# Substitutions in an antibody Fv against a rubrerythrin-domain protein

Target, a rubrerythrin diiron-binding domain-containing protein from Chloroflexota: MDWLSFLKIMAMEEHAARAKYQLAMDLAEDQELKAFFERLRDEEAFHAQFLEGEYEKLEKKLAAQG

Starting antibody: VH: QVQLVQSGAELKKPGSSVKVSCKASGYTFTDHFMNWVKQAPGQGLEWIGRIDPETGATHYNQDFKDKATLTVDKSTNTAYMELSSLRSEDTAVYYCARESRGGLKDWGQGTLVTVSS VL: DIQMTQSPSTLSASVGDRVTITCKASENITFLLSWYQQKPGKAPKLLIYGTDFLQTGVPSRFSGSGSGTDFTLTISSLQPDDFATYYCGQSPDGSLTFGQGTKVEVK

Structure prediction before any mutation:
């Protein structure tokens, strides 16, 4: 597995976690618990976005070398 | 070996309901979302919704939120989809499919639901 | 919702041909695209996920490419077993949408 493939897999796993927290947030009736899941969902969304950004940087770097 | 085995074909009258089952084996049932997909005769694939078997939480395609109800029974590793107020346009093959890494990795064999008067 | 548009809708080809099917997303989905194969009377089968990861058991003549909005499924040398309908699908935010399908049929 090369590093581009690794970043893709990690980003896909972050999106899965994001979806799980979104569903938990939607199911929860307690406002404090909803806010907790909302926070976790947003953190996973940020991790996915960050990984996707690093993927794009590495992809551009490798394309410039070849 | 992952298997998804669906209940058999259904012939229903308009206005009735139907409940399709999808029994899972060969993996940890609660670790993966279960999706349901509609394919009308001669048509493409249309996503109905998904359920998290661990929590029972659901996410529906807006077009199906008043039509389909997704549930699970963790004790039997079985997912269910109920279709209500059946109409002729609900005639289709319905698939359950296990989600992994953003793709629908394993599919049931399909259940034909036919709605006719 | 993200719209997925496949082209062509129907493709006539011979065994040994290189076959290319394209899928266009209505907005950027990065690399979160899967390809499925379906034969008449059978369930769809996952071929490729994450744009270019080959699912276990899928022949190496299948490959995927693209990013952002434009994606391609390529069959390098079409075999008799490859006459089927192909669908792309995406799920970046949990909602899943499919392209309308591309039927690959015998020329």
């Amino acid at each position: 597995m090369d590093w581009l493939s690794f970043l893709k897999i990690m980003a896909m796993e972050e999106h899965a976690a994001r979806a799980k927290y979104q569903l938990a947030m939607d199911l929860a009736e307690d406002q404090e618990l909803k806010a907790f899941f909302e926070r976790l969902r947003d953190e996973e969304a940020f991790h996915a976005q960050f990984l996707e950004g690093e993927y794009e940087k590495l992809e551009k770097k490798l394309a410039a070398q070849g | 070996q992952v298997q998804l085995v669906q209940s058999g074909a259904e012939l229903k009258k308009p206005g009735s309901s139907v409940k399709v089952s999808c029994k899972a084996s060969g993996y940890t049932f609660t670790d993966h979302f279960m999706n349901w997909v509609k394919q009308a005769p001669g048509q493409g694939l249309e996503w109905i919704g998904r359920i998290d078997p661990e929590t029972g939480a659901t996410h529906y395609n807006q077009d199906f939120k008043d039509k389909a109800t997704l549930t699970v029974d963790k004790s039997t590793n079985t997912a269910y989809m109920e279709l209500s107020s059946l109409r002729s346009e609900d005639t289709a093959v319905y698939y359950c499919a296990r989600e992994s890494r953003g793709g629908l990795k394993d599919w049931g064999q399909g259940t034909l639901v036919t709605v006719s008067s | 919702d993200i719209q997925m548009t496949q082209s062509p809708s129907t493709l006539s080809a011979s065994v040994g041909d290189r076959v290319t099917i394209t899928c266009k997303a209505s907005e950027n989905i990065t690399f979160l695209l899967s390809w499925y194969q379906q034969k008449p009377g059978k369930a769809p089968k996952l071929l490729i996920y994450g744009t270019d990861f080959l699912q276990t058991g899928v022949p190496s003549r299948f490959s995927g490419s693209g990013s952002g909005t434009d994606f391609t499924l390529t069959i390098s040398s079409l075999q008799p077993d490859d006459f089927a309908t192909y669908y792309c699908g995406q799920s970046p935010d949990g909602s899943l949408t499919f392209g309308q399908g591309t039927k690959v049929e015998v020329k």

The site is helical, comprising target residues between Ser5 and Leu27, plus Glu52 and Tyr55. All structures and outcomes here are computed predictions, unverified by measurement.

Antibody residues are marked heavy or light; unmarked residues are the target's. Numbering is sequential along each chain. Each trial modifies the parent sequence, the best design so far.

## Trial 1: isoleucine in place of light Gly94

Problem: Is predicted binding lower or higher after this substitution?

Solution: Much higher, and it is kept. Glycine makes no steady contact, whereas isoleucine rests against Gln22 and Leu23, probably burying nonpolar surface that glycine cannot reach.

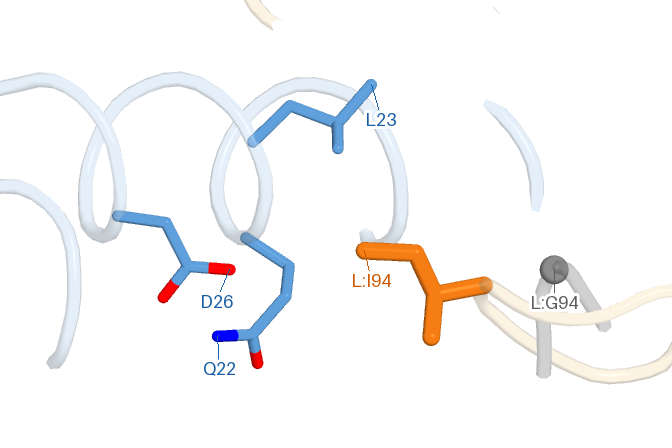
Isoleucine (orange) in place of light Gly94 (gray), with target Gln22, Leu23 and Asp26 (blue). These views use one predicted model apiece and draw its polar contacts as dashes; the text counts only contacts that most of the models share.

## Trial 2: glutamate in place of heavy Phe33

Problem: Sort the prediction: stronger binder, weaker binder, or no change.

Solution: A weaker predicted binder; the parent sequence stays. The ring covers Ala19, Lys20 and Leu23, while glutamate only grazes the last two. A charge opposite to lysine's apparently cannot replace that packing.

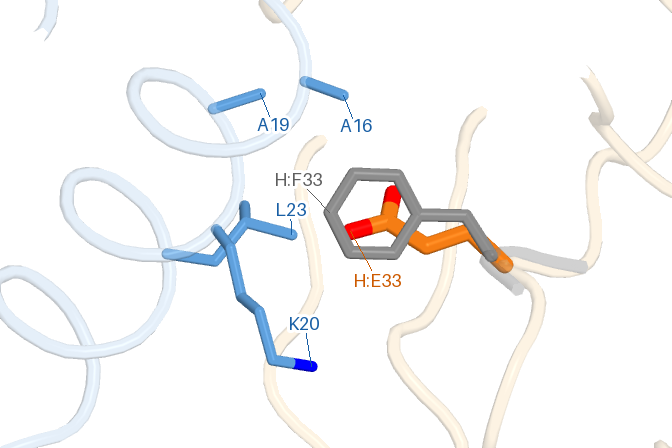
Glutamate in place of heavy Phe33, with Ala19, Lys20 and Leu23.

## Trial 3: tryptophan in place of heavy Asp52, valine in place of heavy Ala57, phenylalanine in place of light Gly50

Problem: Might you tell me if these weaken predicted binding?

Solution: Yes, greatly, so they are dropped. Originally, aspartate pairs with Lys20, alanine meets Leu23 and Leu27, and glycine's backbone hydrogen-bonds to Lys8. The variant cannot be placed reliably; three larger side chains may crowd the interface.

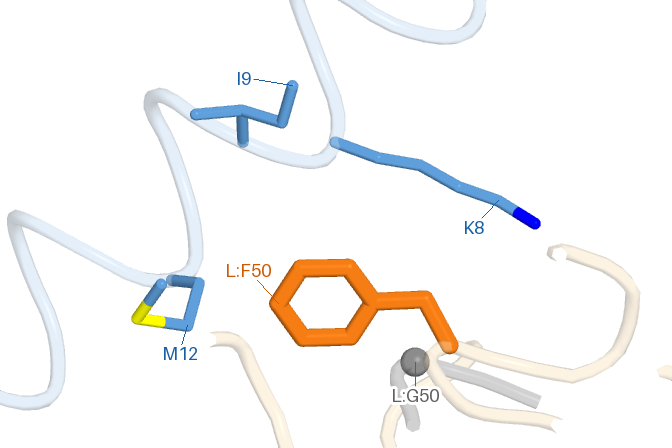
Phenylalanine in place of light Gly50, with Lys8, Ile9 and Met12.

## Trial 4: alanine in place of light Pro92

Problem: Could you say whether this favors binding?

Solution: It is predicted to be neutral and is not kept. Proline skims His15 and Arg18, alanine only Arg18. Light Ile94 gains Ala19 while light Leu32 loses Met12, perhaps an even trade.

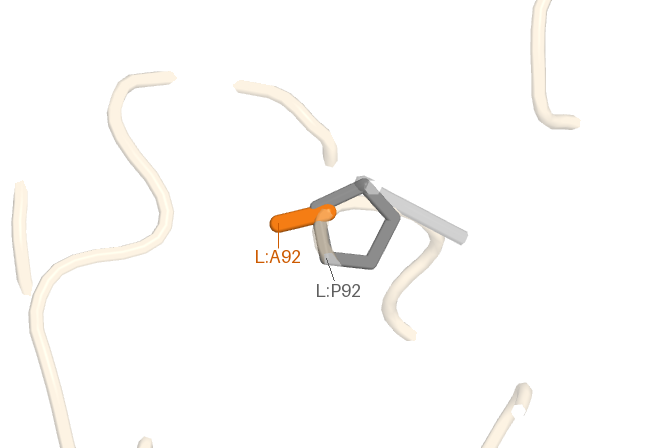
Alanine in place of light Pro92, with no target residue close enough to draw.

## Trial 5: aspartate in place of light Leu32, tryptophan in place of light Phe53, tyrosine in place of light Leu96

Problem: Is modelled binding lower or higher afterwards?

Solution: Far lower, with no dependable pose, so the parent sequence stands. There, light Leu32 and light Phe53 share Met12, and light Leu96 has no steady contact. Charge or bulk beside nonpolar Met12 may hurt, but no substitution is isolated.

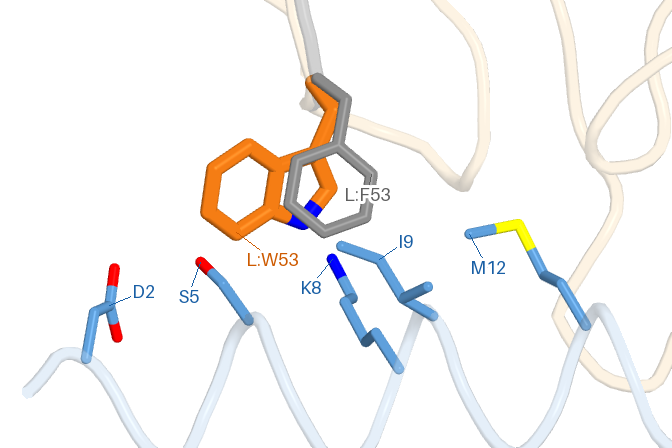
Tryptophan in place of light Phe53, overlaid on the earlier pose, with Ser5, Lys8, Ile9 and Met12.

## Trial 6: methionine in place of light Leu32, alanine in place of light Tyr49

Problem: Which bin fits: stronger, weaker, or no change?

Solution: Essentially no predicted change; neither is kept. Methionine retains Met12 and His15 and adds Ala11, while alanine gives up most of tyrosine's contact with Met12. New packing elsewhere on His15, Ala19 and Leu23 may help compensate.

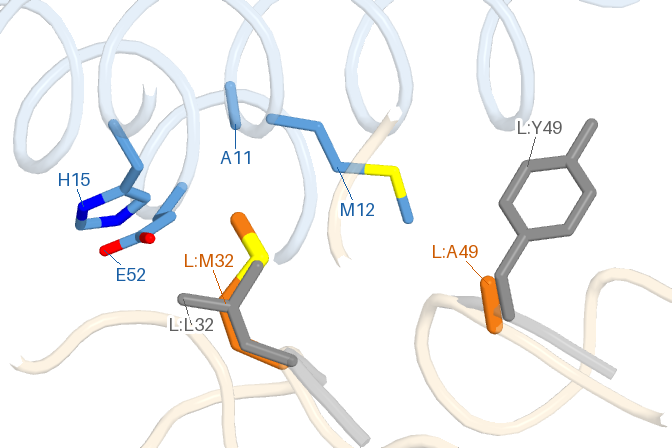
Methionine in place of light Leu32 and alanine in place of light Tyr49, with Ala11, Met12 and His15.

## Trial 7: isoleucine in place of heavy Thr55, serine in place of heavy Gly103

Problem: Would you expect a weaker binder?

Solution: Stronger, in fact, by prediction, and both carry forward. Threonine only brushes Leu27; isoleucine settles against nonpolar Ala24 and Leu27. Heavy position 103 has no steady contact either way, so added packing is a plausible but untested explanation.

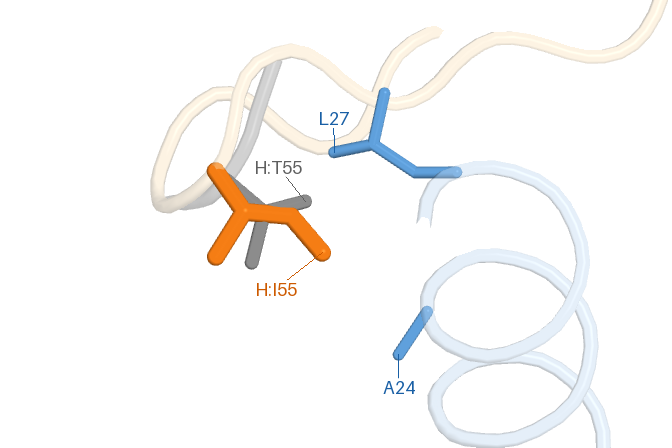
Isoleucine in place of heavy Thr55, with Ala24 and Leu27.

## Trial 8: arginine in place of light Asp52

Problem: Could you say whether this is favorable?

Solution: No, it is predicted to be very unfavorable and is discarded. Aspartate forms a salt bridge with Lys8. Arginine probably repels that lysine, although the variant's placement is uncertain.

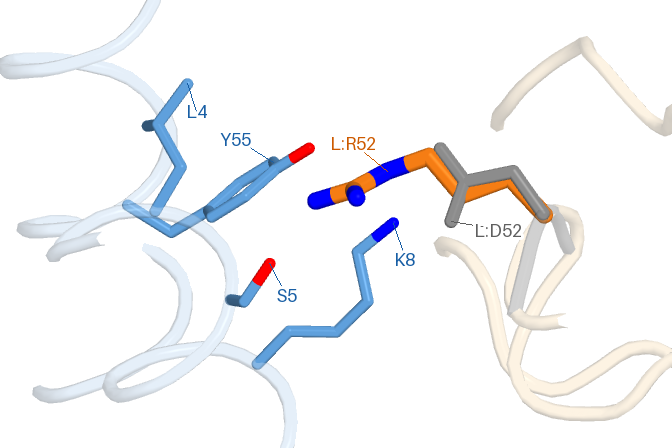
Arginine in place of light Asp52, overlaid on the earlier pose, with Ser5, Lys8 and Tyr55.

## Trial 9: threonine in place of light Leu32, serine in place of both light Gly50 and light Asp93

Problem: Does predicted binding fall or rise?

Solution: It falls sharply, and none is kept. In the parent sequence, leucine touches His15, glycine hydrogen-bonds to Lys8, and aspartate pairs with Arg18. Without a trustworthy pose, the contacts cannot identify the cause.

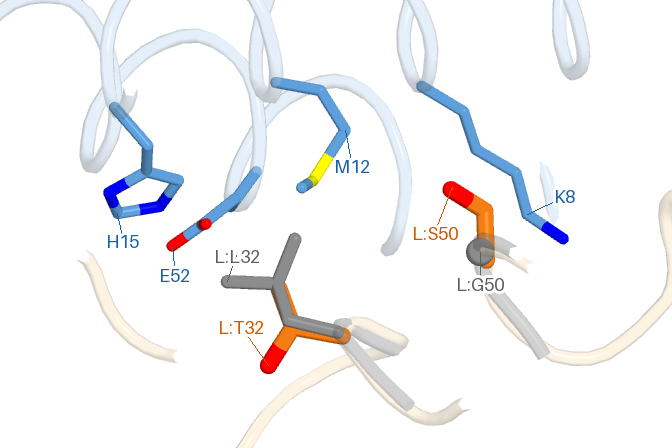
Threonine in place of light Leu32 and serine in place of light Gly50, with Lys8, Met12 and His15.

## Trial 10: tyrosine in place of heavy Phe33, valine in place of heavy Ile55

Problem: Classify this pair: stronger, weaker, or unchanged.

Solution: Much weaker in the model, without a reliable pose; both are dropped. Tyrosine's hydroxyl may fit poorly where phenylalanine meets Ala19, Lys20 and Leu23, or valine may fall short of Ala24 and Leu27.

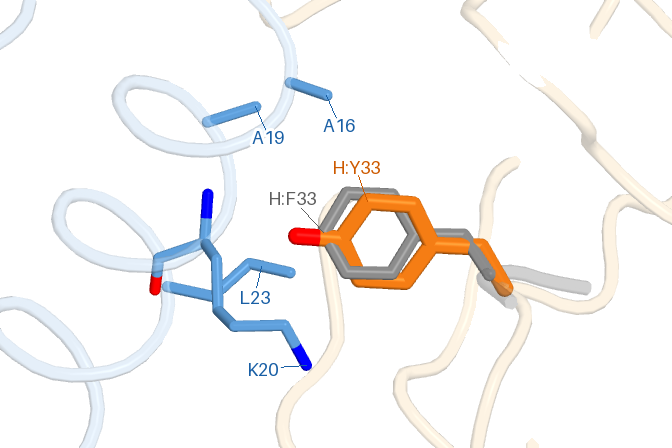
Tyrosine in place of heavy Phe33, with Ala19, Lys20 and Leu23.

## Trial 11: methionine in place of heavy Arg50, leucine in place of heavy Asp52, glycine in place of light Asp93

Problem: Might these make a weaker binder?

Solution: No, a stronger one is predicted, and all three join the parent sequence. Methionine presses on Leu23, which arginine hardly reaches. Leucine lies against Lys20, which loses its salt bridges to heavy Asp52 and heavy Glu54 but gains a backbone hydrogen bond with heavy Asp31. Glycine gives up the Arg18 bridge and grazes Ala19. Together, the new contacts seem to outweigh the lost charge pairs.

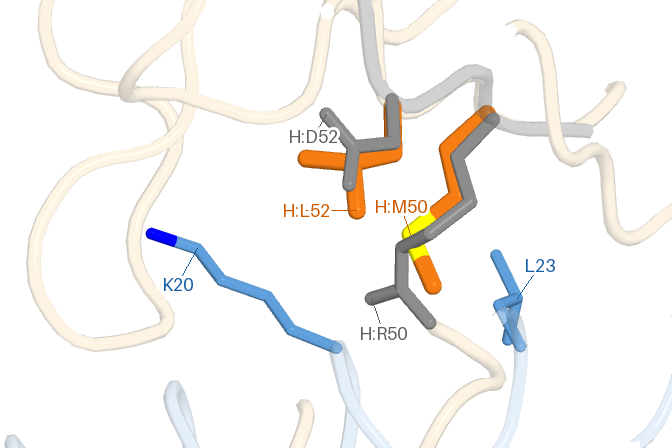
Leucine in place of heavy Asp52 and methionine in place of heavy Arg50, with Lys20 and Leu23.

## Trial 12: glycine in place of light Asp52

Problem: May I ask whether this favors binding?

Solution: No, the prediction is unfavorable, so aspartate stays. Its salt bridge with Lys8 gives way to a glancing contact. Both removing and reversing the charge hurt, suggesting that this bridge matters.

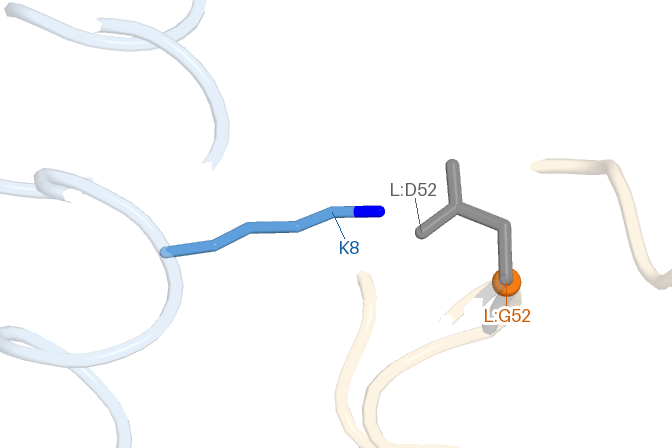
Glycine in place of light Asp52, with Lys8.

## Trial 13: aspartate in place of light Phe31

Problem: Is computed affinity lower or higher afterwards?

Solution: Far lower, so phenylalanine remains. Its ring nestles among Lys8, Ala11, Glu52 and Tyr55. Aspartate offers a salt bridge to Lys8, apparently a poor exchange. Light Thr30 also loses Glu52 and heavy Met50 loses Leu23, though light Leu32 regains Met12.

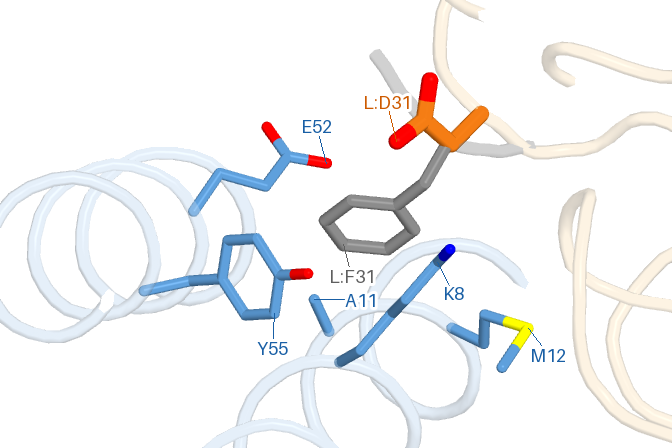
Aspartate in place of light Phe31, with Lys8, Ala11, Glu52 and Tyr55.

## Trial 14: glutamine in place of light Phe31, leucine in place of light Ile94

Problem: Choose a bin: stronger, weaker, or no change.

Solution: A much weaker predicted binder; neither is kept. Leucine preserves isoleucine's contacts with Ala19, Gln22 and Leu23, but glutamine holds only Lys8, and packing elsewhere on Leu23, Leu27 and Glu52 thins. As in trial 13, losing the ring is the likely cause.

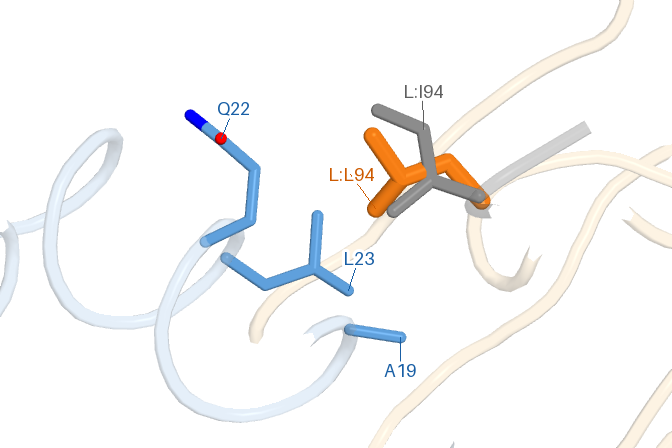
Leucine in place of light Ile94, with Ala19, Gln22 and Leu23.

## Trial 15: alanine in place of heavy Ile55, threonine in place of heavy Arg101, proline in place of light Phe31

Problem: Might you tell me if modelled binding weakens?

Solution: Yes, greatly; the parent sequence stands. No convincing pose emerges. The substitutions remove the isoleucine on Ala24 and Leu27, the arginine paired with Glu13, and the ring beside Tyr55; any could contribute.

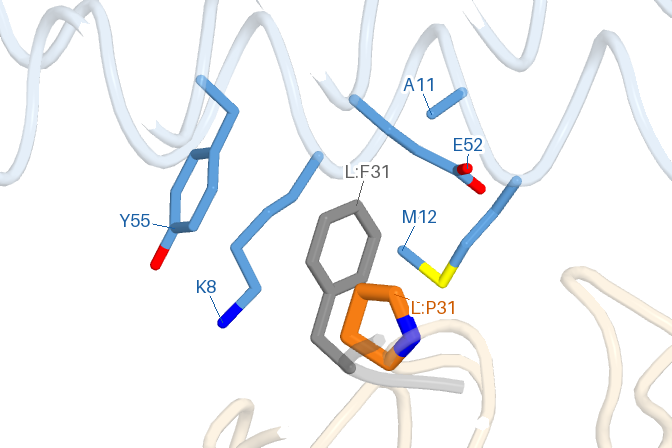
Proline in place of light Phe31, overlaid on the earlier pose, with Lys8, Ala11, Glu52 and Tyr55.

## Trial 16: glutamate in place of heavy Leu52

Problem: Could you say whether this helps binding?

Solution: It is predicted neither to help nor to harm, so leucine stays. Packing on Lys20 gives way to faint contact with Lys20 and Leu23, and heavy Met50 loses Leu23. The contacts do not explain this tolerance.

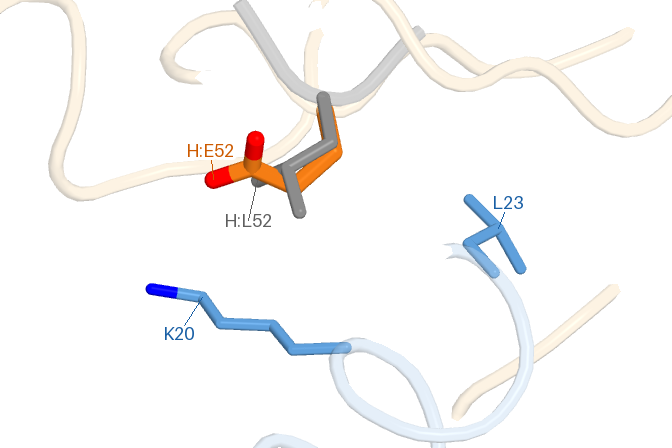
Glutamate in place of heavy Leu52, with Lys20 and Leu23.

## Trial 17: tryptophan in place of heavy Phe33, phenylalanine in place of heavy Leu52

Problem: Is expected binding lower or higher?

Solution: Far lower, and both are discarded. Both original residues lean on Lys20, so enlarging them together may overcrowd it, though the variant's pose is unresolved.

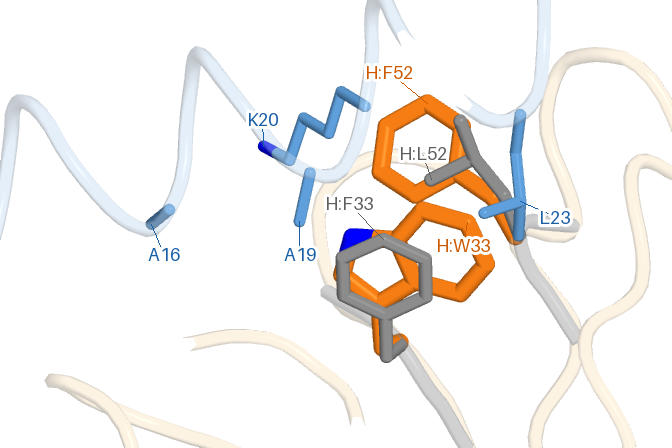
Tryptophan in place of heavy Phe33 and phenylalanine in place of heavy Leu52, overlaid on the earlier pose, with Lys20 and Leu23.

## Trial 18: proline in place of heavy Asp31, phenylalanine in place of heavy Leu52, aspartate in place of light Pro92

Problem: Sort this set: stronger, weaker, or no change.

Solution: No appreciable predicted change; none is kept. Both heavy positions retain their Lys20 contacts, and the backbone hydrogen bond at light position 92 moves from His15 to Arg18. Heavy Phe33, heavy His59 and light Ile94 lose Leu23 without evident cost. Tolerance of phenylalanine here casts suspicion on the tryptophan in trial 17.

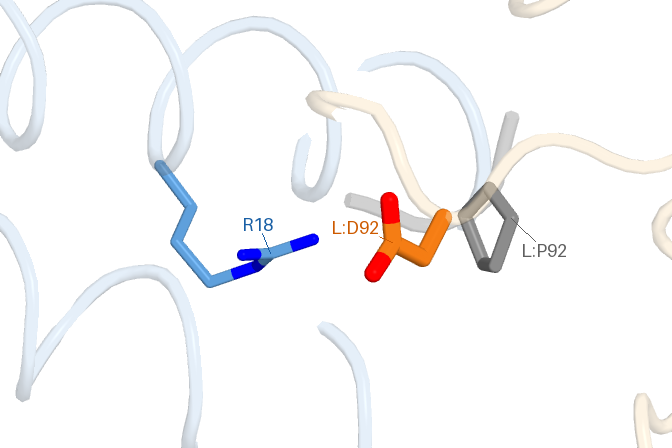
Aspartate in place of light Pro92, with Arg18.

## What this target wants

The best design comes from trial 11, includes the substitutions of trials 1 and 7, and is predicted to bind far better than the start: VH: QVQLVQSGAELKKPGSSVKVSCKASGYTFTDHFMNWVKQAPGQGLEWIGMILPEIGATHYNQDFKDKATLTVDKSTNTAYMELSSLRSEDTAVYYCARESRGSLKDWGQGTLVTVSS VL: DIQMTQSPSTLSASVGDRVTITCKASENITFLLSWYQQKPGKAPKLLIYGTDFLQTGVPSRFSGSGSGTDFTLTISSLQPDDFATYYCGQSPGISLTFGQGTKVEVK

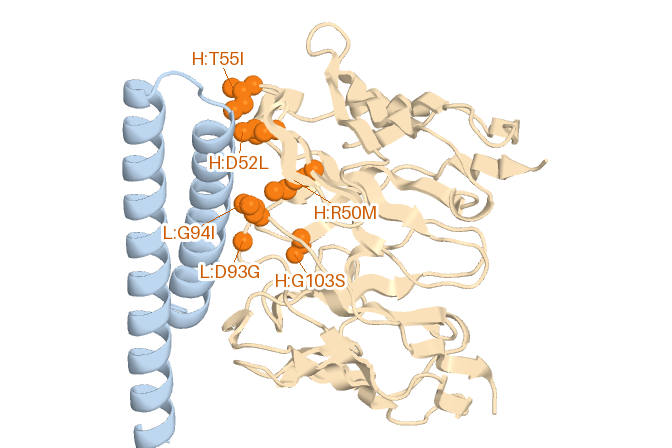
The final complex, with the target pale blue, the binder pale orange and changed side chains as orange spheres.

The predictions favor nonpolar coverage from Ala19 to Leu27. Light Ile94 is the only isolated gain; heavy Ile55, heavy Met50 and heavy Leu52 arrive within groups. They also favor phenylalanine at light 31 and heavy 33, and an acidic light Asp52 facing Lys8. Light Gly50, light Phe53 and heavy Arg101 look worth preserving, though they are tested only in combinations.

Heavy 52 and light 92 tolerate variety, and the salt bridges to Lys20 and Arg18 appear replaceable. The predictions discourage trading light Phe31 or heavy Phe33 for polar residues, removing the charge of light Asp52 and, less certainly, adding bulk at heavy 33 or light 50.